# Recognition of IalB by a minibinder

A protein surface that mixes exposed nonpolar groups with charges sets a binder two tasks at once. The nonpolar groups must be covered closely enough to exclude water, while polar groups buried along the way need new partners. The bacterial invasion protein IalB presented such a site, with an isoleucine, a phenylalanine and a tryptophan lying among glutamines, glutamates and basic residues.

Target sequence: MIKKLLNSITLLLLFSFTAVNAEELKQIGKYKDWQTMVLVEPTGTVCFAQSSPVLQAPKSNKRDARLFVTFRPGEKITDEISASPGYEFNQNNSVTATSGKNKIKFDIVQQGFAWIADNKIEKKMVNVMKKGSRIMITGYNQKGSQTIDHYSLLGFTKAYNAAKTACS

Starting binder sequence: MKLILSFRHRDYDVTVYEYDSGDDVILYAIFFRSDGERFGFKFRRDLSVDELREKLERYVDAIE

Predicted starting complex, target first:
């Protein structure tokens, strides 16, 4: 159980300082297609909502992709949106999120991660995710080939609120 | 966006990128382990580069 949770999340994002072990990362809720996680660190609690894609294109390219919304009060970070596609993004192409008519660009793209720099835009994206049923993350690999990860938004609002409350 | 810190500690290559939004200075740390696993996070700059390196080395020590 604990090892499975470690394998299904960005467990490597946040560990305790003295005893890095699975017991310090806790799933505090599962809300349809979203999980809420808490990691206790010496400098403060980190809380996040996470999901895996329900569909990946092309389907022959299986990857451990994740989408996160994170609260890190010890670092004064709220609504940190990050995407990991399971490969290193091509810097010459945009990384974008699309939900219905909404399209938001990730403007910090480094190695295997994409972030939104402006917290106001992060909040807008959270609101889009609360109202939508799905969100697609589009990126490009080092050979210039496109991938699209489809995330369900079923359960996002409950998972997000649980994470926000746990770190408030 | 600029690279402000790059070092290897234990089994990790650690890189830190700085983004100055005008209102705030945000750092993005990426940890790349030799077996291909990686993670990254966002934080505000509140330390000198030397102090930041020490903080991130301690983080690696805690997760090794």
């Amino acid at each position: 159980m604990i090892k499975k949770l470690l394998n299904s999340i960005t467990l490597l994002l946040l560990f305790s300082f003295t005893a890095v072990n699975a017991e310090e990362l806790k799933q505090i809720g599962k809300y349809k297609d979203w999980q809420t996680m808490v990691l206790v660190e010496p400098t403060g609690t980190v809380c996040f909502a996470q999901s895996s894609p329900v569909l990946q294109a092309p389907k022959s390219n299986k990857r451990d992709a994740r989408l996160f919304v994170t609260f890190r009060p010890g670092e004064k970070i709220t609504d940190e949106i990050s995407a990991s596609p399971g490969y290193e993004f091509n810097q010459n192409n945009s990384v974008t999120a699309t939900s219905g008519k909404n399209k938001i660009k990730f403007d910090i793209v480094q190695q295997g991660f994409a972030w939104i720099a402006d917290n106001k835009i992060e909040k807008k994206m959270v609101n889009v995710m609360k109202k939508g049923s799905r969100i697609m993350i589009t990126g490009y690999n080092q050979k210039g080939s496109q991938t699209i990860d489809h995330y369900s938004l079923l359960g996002f609002t409950k998972a997000y609120n649980a994470a926000k409350t746990a770190c408030s | 966006m600029k690279l402000i810190l790059s070092f290897r500690h234990r089994d990790y290559d650690v890189t830190v990128y700085e983004y100055d939004s005008g209102d705030d200075v945000i750092l993005y740390a990426i940890f790349f382990r030799s077996d291909g696993e990686r993670f990254g996070f966002k934080f505000r700059r509140d330390l000198s580069v030397d102090e930041l390196r020490e903080k991130l080395e301690r983080y690696v020590d805690a997760i090794e």

All structures and binding effects described here were predicted by computation, and none was measured.

The 64-residue minibinder met the site mainly through its second, third and fourth strands, with a contribution from its helix. Each design was made from, and compared with, the parent sequence, meaning the best sequence found up to that point.

## The fourth strand and its surroundings

Glu37Ser shortened an acidic side chain on the binder's fourth strand that had no lasting contact with the target. When it was introduced, the predicted complex was about as tight as before, and the parent sequence was retained. The binder shifted, Ser37 grazed target Leu6 and Asn7, and binder Asp46 came near the like charge of target Glu75. The serine apparently found no useful partner in this arrangement.

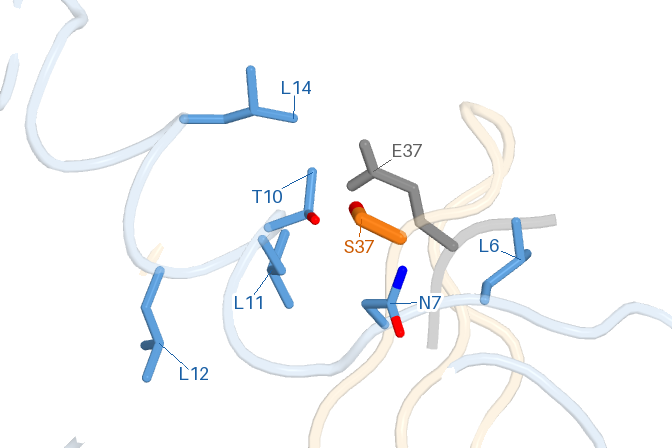
Glu37Ser near target Leu6, Asn7 and Thr10, with the old side chain in gray, the new one in orange and target residues in blue. These views use one predicted model apiece and draw its polar contacts as dashes; the text goes by what most predictions agree on, which may be fewer bonds.

Tyr28Met+Arg44Glu replaced a third-strand ring that lay against target Ile108 and Trp115, along with a fourth-strand arginine that hydrogen-bonded to the backbone of target Lys76. The parent sequence was predicted to remain the better binder. The variant could not be placed reliably on the target. Lost aromatic packing or a new negative charge near target Glu75 might have been responsible, but the two effects could not be separated.

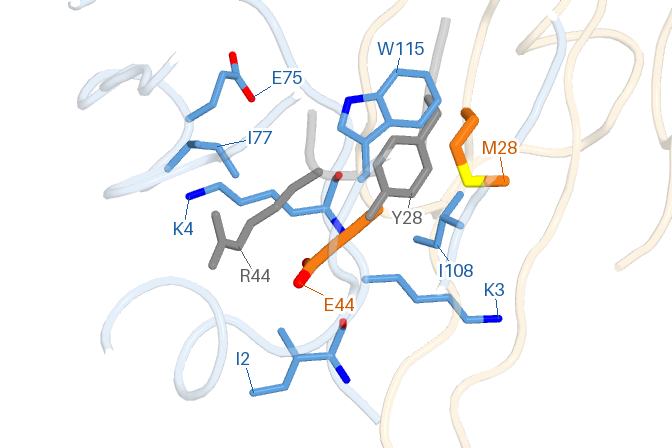
Tyr28Met+Arg44Glu with target Glu75, Ile77, Ile108 and Trp115.

Ile63Leu moved the branch point of a side chain in the binder's helix that made no consistent contact. Judged against the parent sequence, its modelled hold was neither firmer nor looser, and it was not kept. Leu63 also stayed clear of the target, which probably explained the tolerance. A salt bridge appeared between binder Arg38 and target Glu88 without evident benefit.

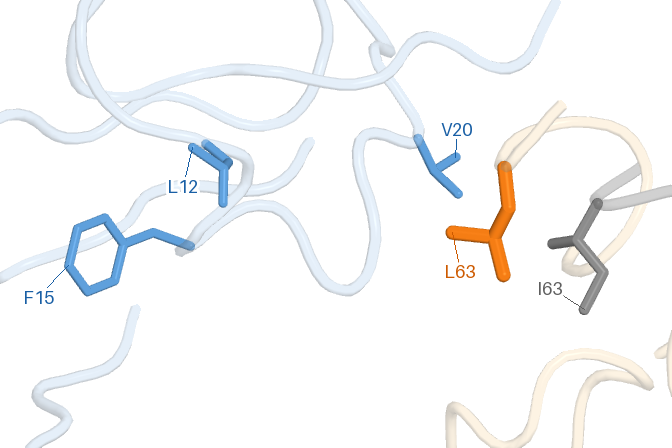
Ile63Leu with target Leu12, Phe15 and Val20.

Arg44Tyr put a neutral aromatic ring in place of the arginine that bonded to the backbone of target Lys76. Set against the parent sequence, this design showed superior predicted binding and became the new parent. The binder shifted, and Tyr44 rested on target Ile77. Covering that nonpolar side chain was plausibly worth more than a hydrogen bond for which water could compete.

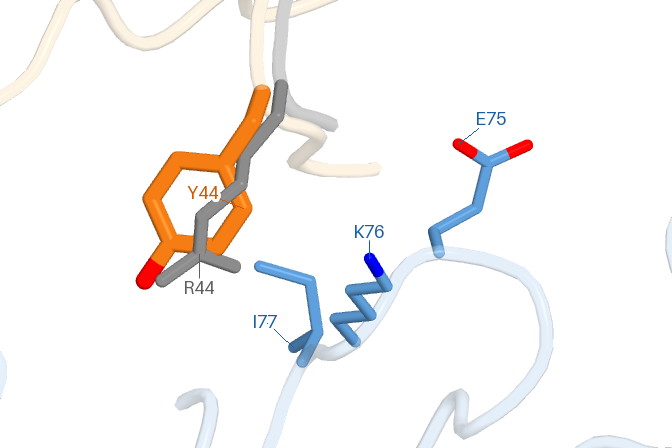
Arg44Tyr beside target Glu75, Lys76 and Ile77.

## The sheet face over the target's aromatic pair

Gly40Ile added a branched side chain in the middle of the fourth strand, where glycine only brushed target Phe113 and Trp115. With this mutation the computed complex was much weaker, and the design was discarded. No dependable binding geometry emerged. The glycine may have allowed a close approach to the two rings that isoleucine obstructed.

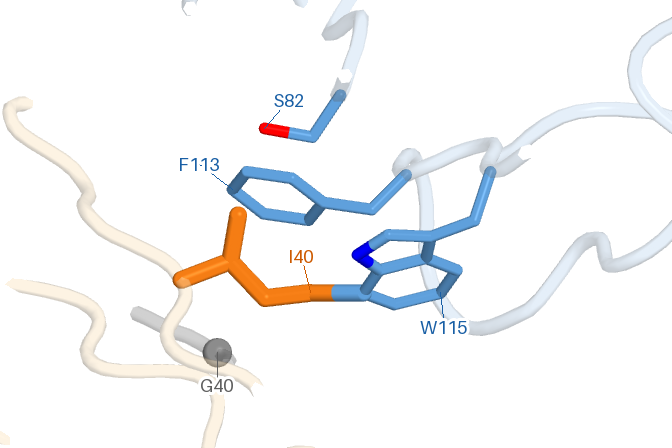
Gly40Ile with target Ser82, Phe113 and Trp115.

Tyr17Asp+Ile30Val altered the second and third strands. Binder Tyr17 had lain against target Gln110 and hydrogen-bonded to both Gln110 and Gln111, while binder Ile30 had touched those glutamines and target Phe113 and Trp115. The parent sequence was expected to bind better and stayed in place. Asp17 still touched Gln110 but made neither hydrogen bond, and Val30 no longer reached Gln110 or Trp115. Both shorter side chains gave up contacts, so either could have contributed.

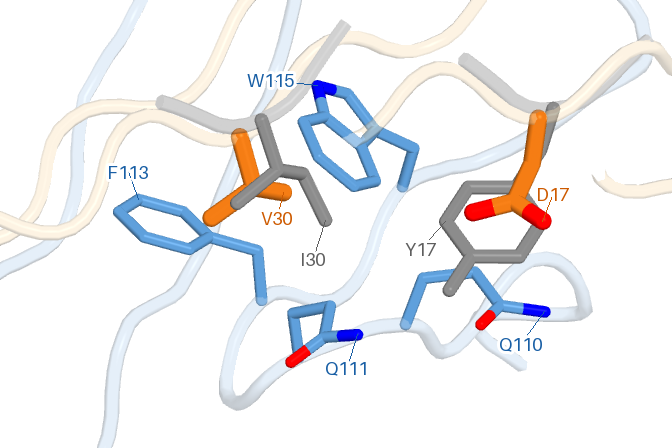
Tyr17Asp+Ile30Val facing target Gln110, Gln111, Phe113 and Trp115.

Gly40Pro placed a rigid ring at the glycine that skimmed target Phe113 and Trp115. Its predicted hold was looser than that of the parent sequence, and glycine was retained. Pro40 pressed against target Phe68, Ser82, Phe113 and Trp115, and binder Phe39 reached target Leu25. However, binder Arg38 and Lys42 lost their hydrogen bonds to the target backbone at Gln111 and Ile116, respectively. Together with the isoleucine result, this suggested that bulk at position 40 disturbed the seating of the strand, even when it added packing.

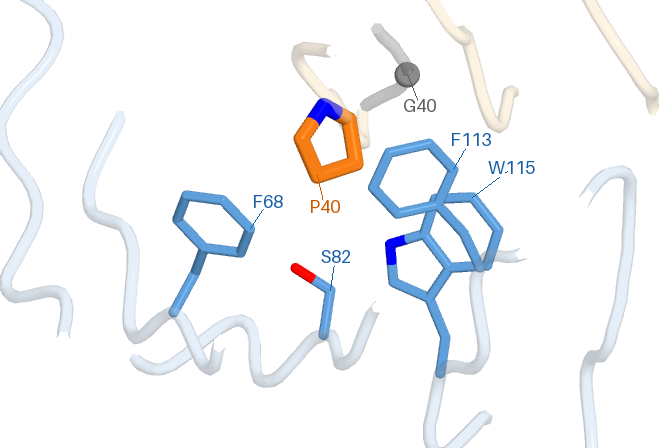
Gly40Pro among target Phe68, Ser82, Phe113 and Trp115.

## The charged flank of the site

Phe41Ile+Ala62Ser changed a fourth-strand ring lying on target Arg72 and a helix residue touching target Pro42. Its computed binding was inferior to that of the parent sequence, and neither mutation was carried forward. Both new residues kept the old partners, but binder Lys42 traded its bond to the backbone of target Ile116 for one to target Asn119. That trade, or the loss of a flat ring against arginine, might have been costly, although the serine could not be excluded as a cause.

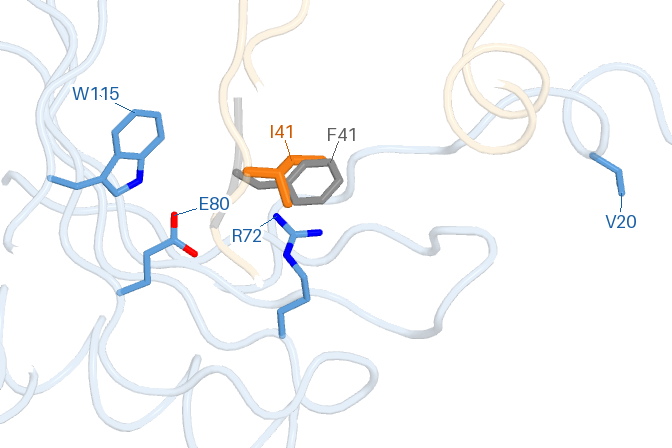
Phe41Ile with target Arg72, Glu80 and Trp115.

Met1Ser+Lys42Ile removed the binder's terminal methionine, which touched target Ile108 and Gln110, and a fourth-strand lysine. That lysine lay along target Ile77 and Glu80, hydrogen-bonded to the backbone of Ile116 and formed a salt bridge with Glu122. When the pair was introduced, the predicted complex was far weaker, and the parent sequence stood. The variant had no well-defined position on the target. Isoleucine could replace neither polar interaction of the lysine's amino group, a likely cost, though the methionine's packing was removed as well.

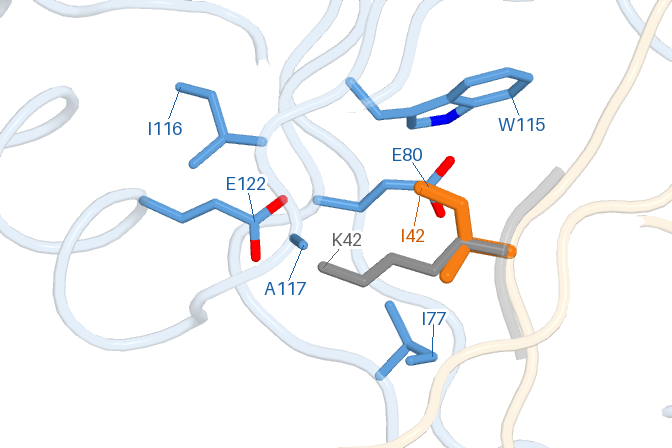
Lys42Ile, laid onto the earlier design's pose, with target Ile77, Glu80, Ile116 and Glu122.

Phe41Glu+Tyr44Trp exchanged the binder rings resting on target Arg72 and Ile77, respectively. The parent sequence remained by far the better binder in the prediction. No trustworthy arrangement was obtained to show why. Although glutamate might have paired with Arg72, it also brought negative charge toward target Glu75 and Glu80, and tryptophan might have been too large for the tyrosine's place.

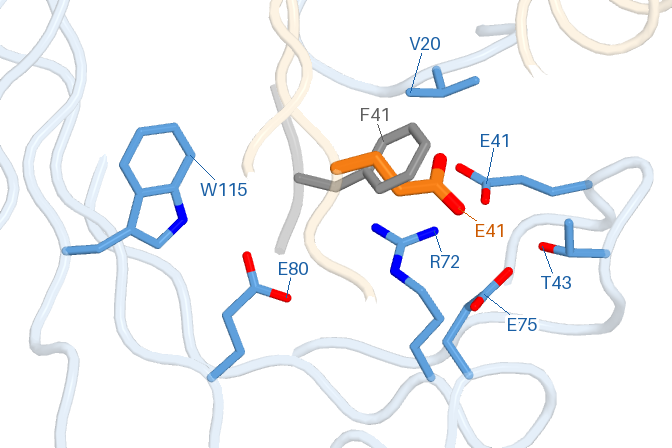
Phe41Glu, laid onto the earlier design's pose, with target Arg72, Glu75 and Glu80.

Tyr28Asn+Lys42Met replaced the ring on target Ile108 and Trp115 and the lysine that bonded to target Ile116 and Glu122. Judged against the parent sequence, its modelled hold was much looser, and it was dropped. Its placement on the target was uncertain. Methionine offered a long chain without the lysine's charge, and asparagine offered little cover for a nonpolar patch, so either could have accounted for the result.

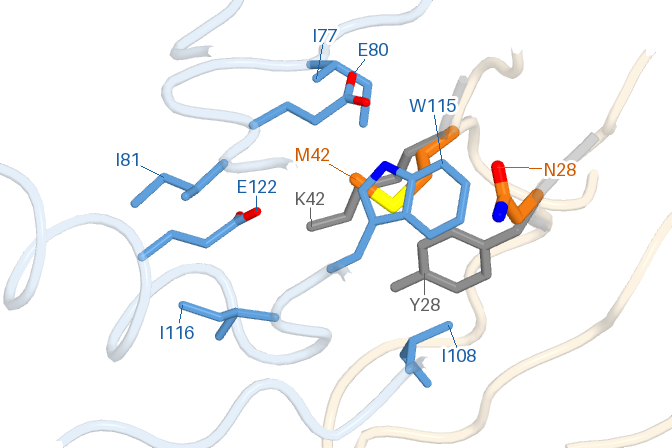
Tyr28Asn+Lys42Met, laid onto the earlier design's pose, with target Ile77, Glu80, Ile108, Trp115 and Glu122.

## The start of the fourth strand

Gly36Glu+Glu37Ser changed two adjacent binder residues, neither of which had a persistent contact. Set against the parent sequence, the design showed far superior predicted binding and became the parent, with Tyr44 retained.

The binder shifted, and Ser37 formed hydrogen bonds to target Glu88, including a backbone bond. It also bonded to the backbone of target Gly112 and nestled against Gly112 and Phe113, whereas Glu36 only grazed Glu88. Elsewhere, binder Phe32 met target Glu88, binder Lys42 gained a bond to the backbone of target Ala117, and binder Tyr59 bonded to target Thr43. Binder Arg38 gave up its contacts with target Gln111 and Phe113.

A small hydroxyl side chain probably suited the approach to Glu88 better than a carboxylate did. Yet Glu37Ser alone had made little difference in the starting binder, so the gain could not be assigned to serine alone. It may have depended on Glu36, on Tyr44 or on both.

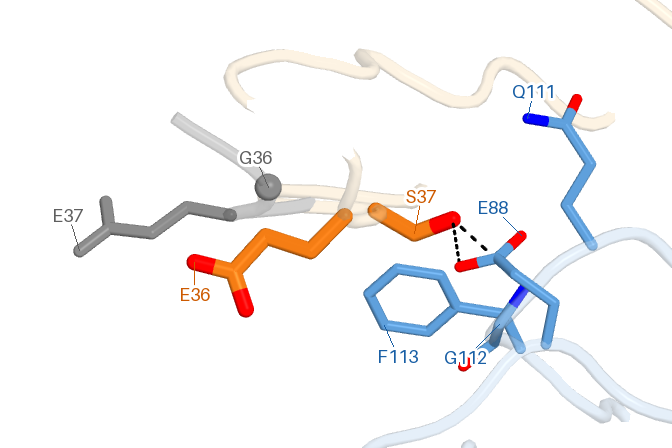
Gly36Glu+Glu37Ser, with the old binder laid onto the new pose, beside target Glu88, Gln111, Gly112 and Phe113.

## Aromatic side chains of the binder's sheet and helix

Phe43Leu substituted an aliphatic side chain for the fourth-strand ring lying against target Glu75. When it was introduced, the computed complex was weaker, and phenylalanine was kept. Leu43 still touched Glu75, but binder Lys42 lost its bonds to the backbone of target Ile116 and Ala117. Binder Tyr59 stopped packing against target Thr43 and bonded to target Glu41. The ring therefore seemed to help hold other parts of the interface in register.

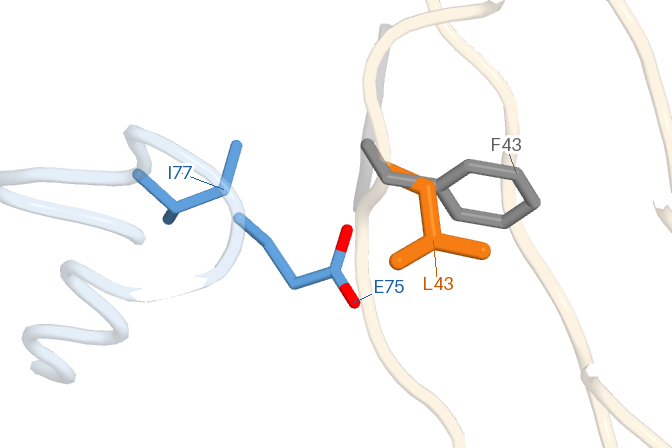
Phe43Leu beside target Glu75 and Ile77.

Tyr59Leu removed a helix ring that covered target Glu41, Pro42 and Thr43 and hydrogen-bonded to that threonine. The parent sequence was predicted to be the better binder and was retained. Leu59 made only glancing contact with target Leu39 and Glu41, while binder Ala62 reached Leu39. Farther away, binder Ser37 lost its bonds to target Glu88, binder Phe32 moved from Glu88 to target Gln111, and binder Glu36 approached the like charge of target Asp64. Losing the ring and its hydroxyl apparently unsettled the sheet contacts too.

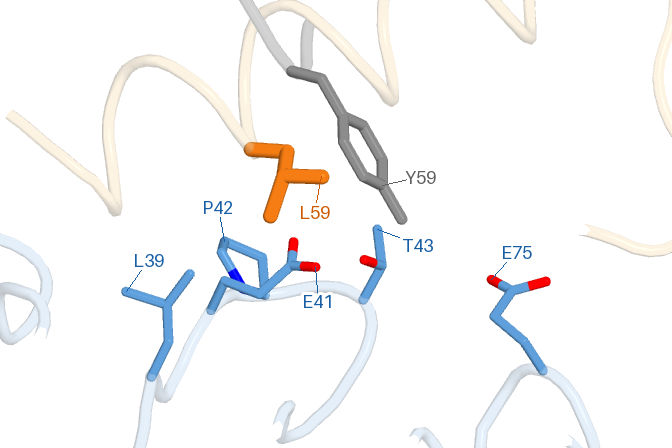
Tyr59Leu with target Leu39, Glu41, Pro42 and Thr43.

Tyr28Glu+Ala29Tyr changed neighbors on the third strand, the first resting on target Ile108 and Trp115 and the second scarcely reaching Trp115. The variant's expected hold was far looser than that of the parent sequence, and it was set aside. No convincing complex emerged. A carboxylate on the nonpolar patch was probably unfavorable, and because side chains alternate sides along a strand, Tyr29 was unlikely to replace the lost ring and might have crowded the binder's core.

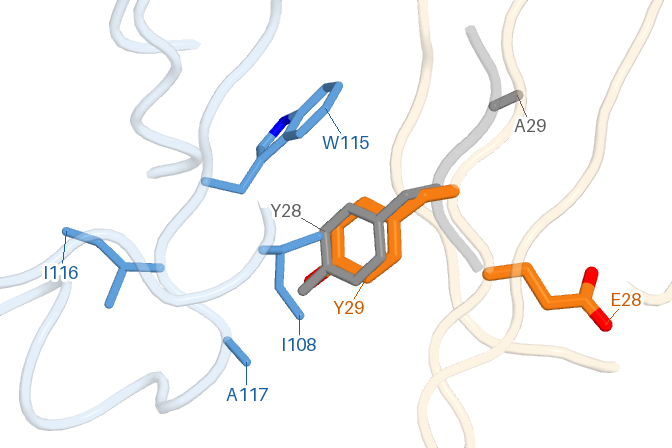
Tyr28Glu+Ala29Tyr with target Ile108, Trp115, Ile116 and Ala117.

Phe43Tyr added a hydroxyl to the binder ring that lay against target Glu75. Set against the parent sequence, its predicted binding was far inferior, and it was not adopted. The binder could not be positioned with confidence, so contacts offered no explanation. The hydroxyl may have lacked room or a hydrogen-bonding partner. With leucine also disfavored, the position appeared sensitive to both shape and polarity.

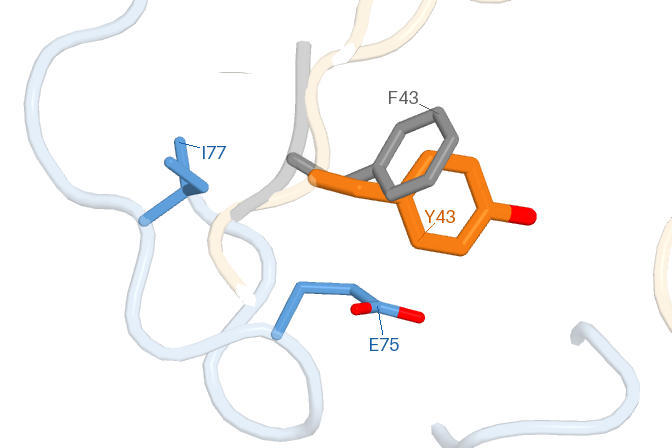
Phe43Tyr, laid onto the earlier design's pose, with target Glu75 and Ile77.

## The interface as a whole

The best design carried Gly36Glu+Glu37Ser+Arg44Tyr and was predicted to bind far better than the starting binder, with a confidently modelled interface.

Final binder sequence: MKLILSFRHRDYDVTVYEYDSGDDVILYAIFFRSDESRFGFKFYRDLSVDELREKLERYVDAIE

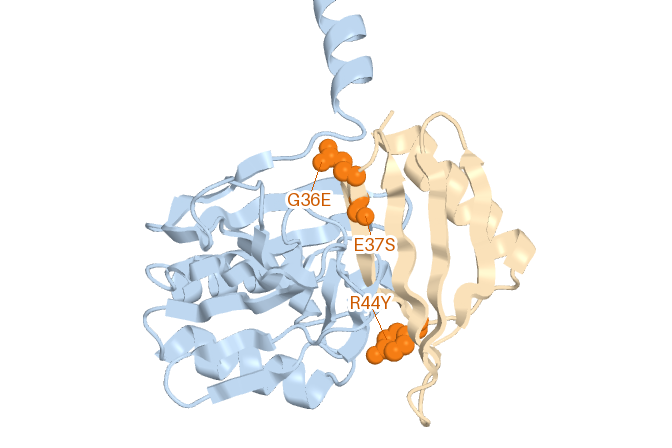
The whole final complex, with the target in pale blue, the binder in pale orange and the side chains that differ from the start as orange spheres.

The predictions favored a sheet that covered target Ile108 and Trp115 with large aromatic or aliphatic side chains, supplied by binder Tyr19, Tyr28 and Ile30, while binder Thr15 and Tyr17 hydrogen-bonded to target Gln111. On the fourth strand they favored Glu36 together with a small hydrogen-bonding Ser37 near target Glu88, glycine at 40, phenylalanine at 41 and 43, and Tyr44 against target Ile77. Among these rings, binder Lys42 supplied a long, positively charged side chain that reached target Glu122 and the backbone of Ile116 and Ala117. On the helix, Tyr59 provided both a ring and a hydroxyl for the target loop around Thr43.

The evidence was most direct at binder positions 40, 43, 44 and 59, where single mutations changed the outcome. At 17, 28, 30, 41 and 42 it rested on modelled contacts and paired mutations. Within those limits, the predictions favored avoiding bulk at 40, shorter side chains at 17 and 30, loss of the charge at 42, removal of the rings at 28, 41, 43 and 59, and even an added hydroxyl at 43.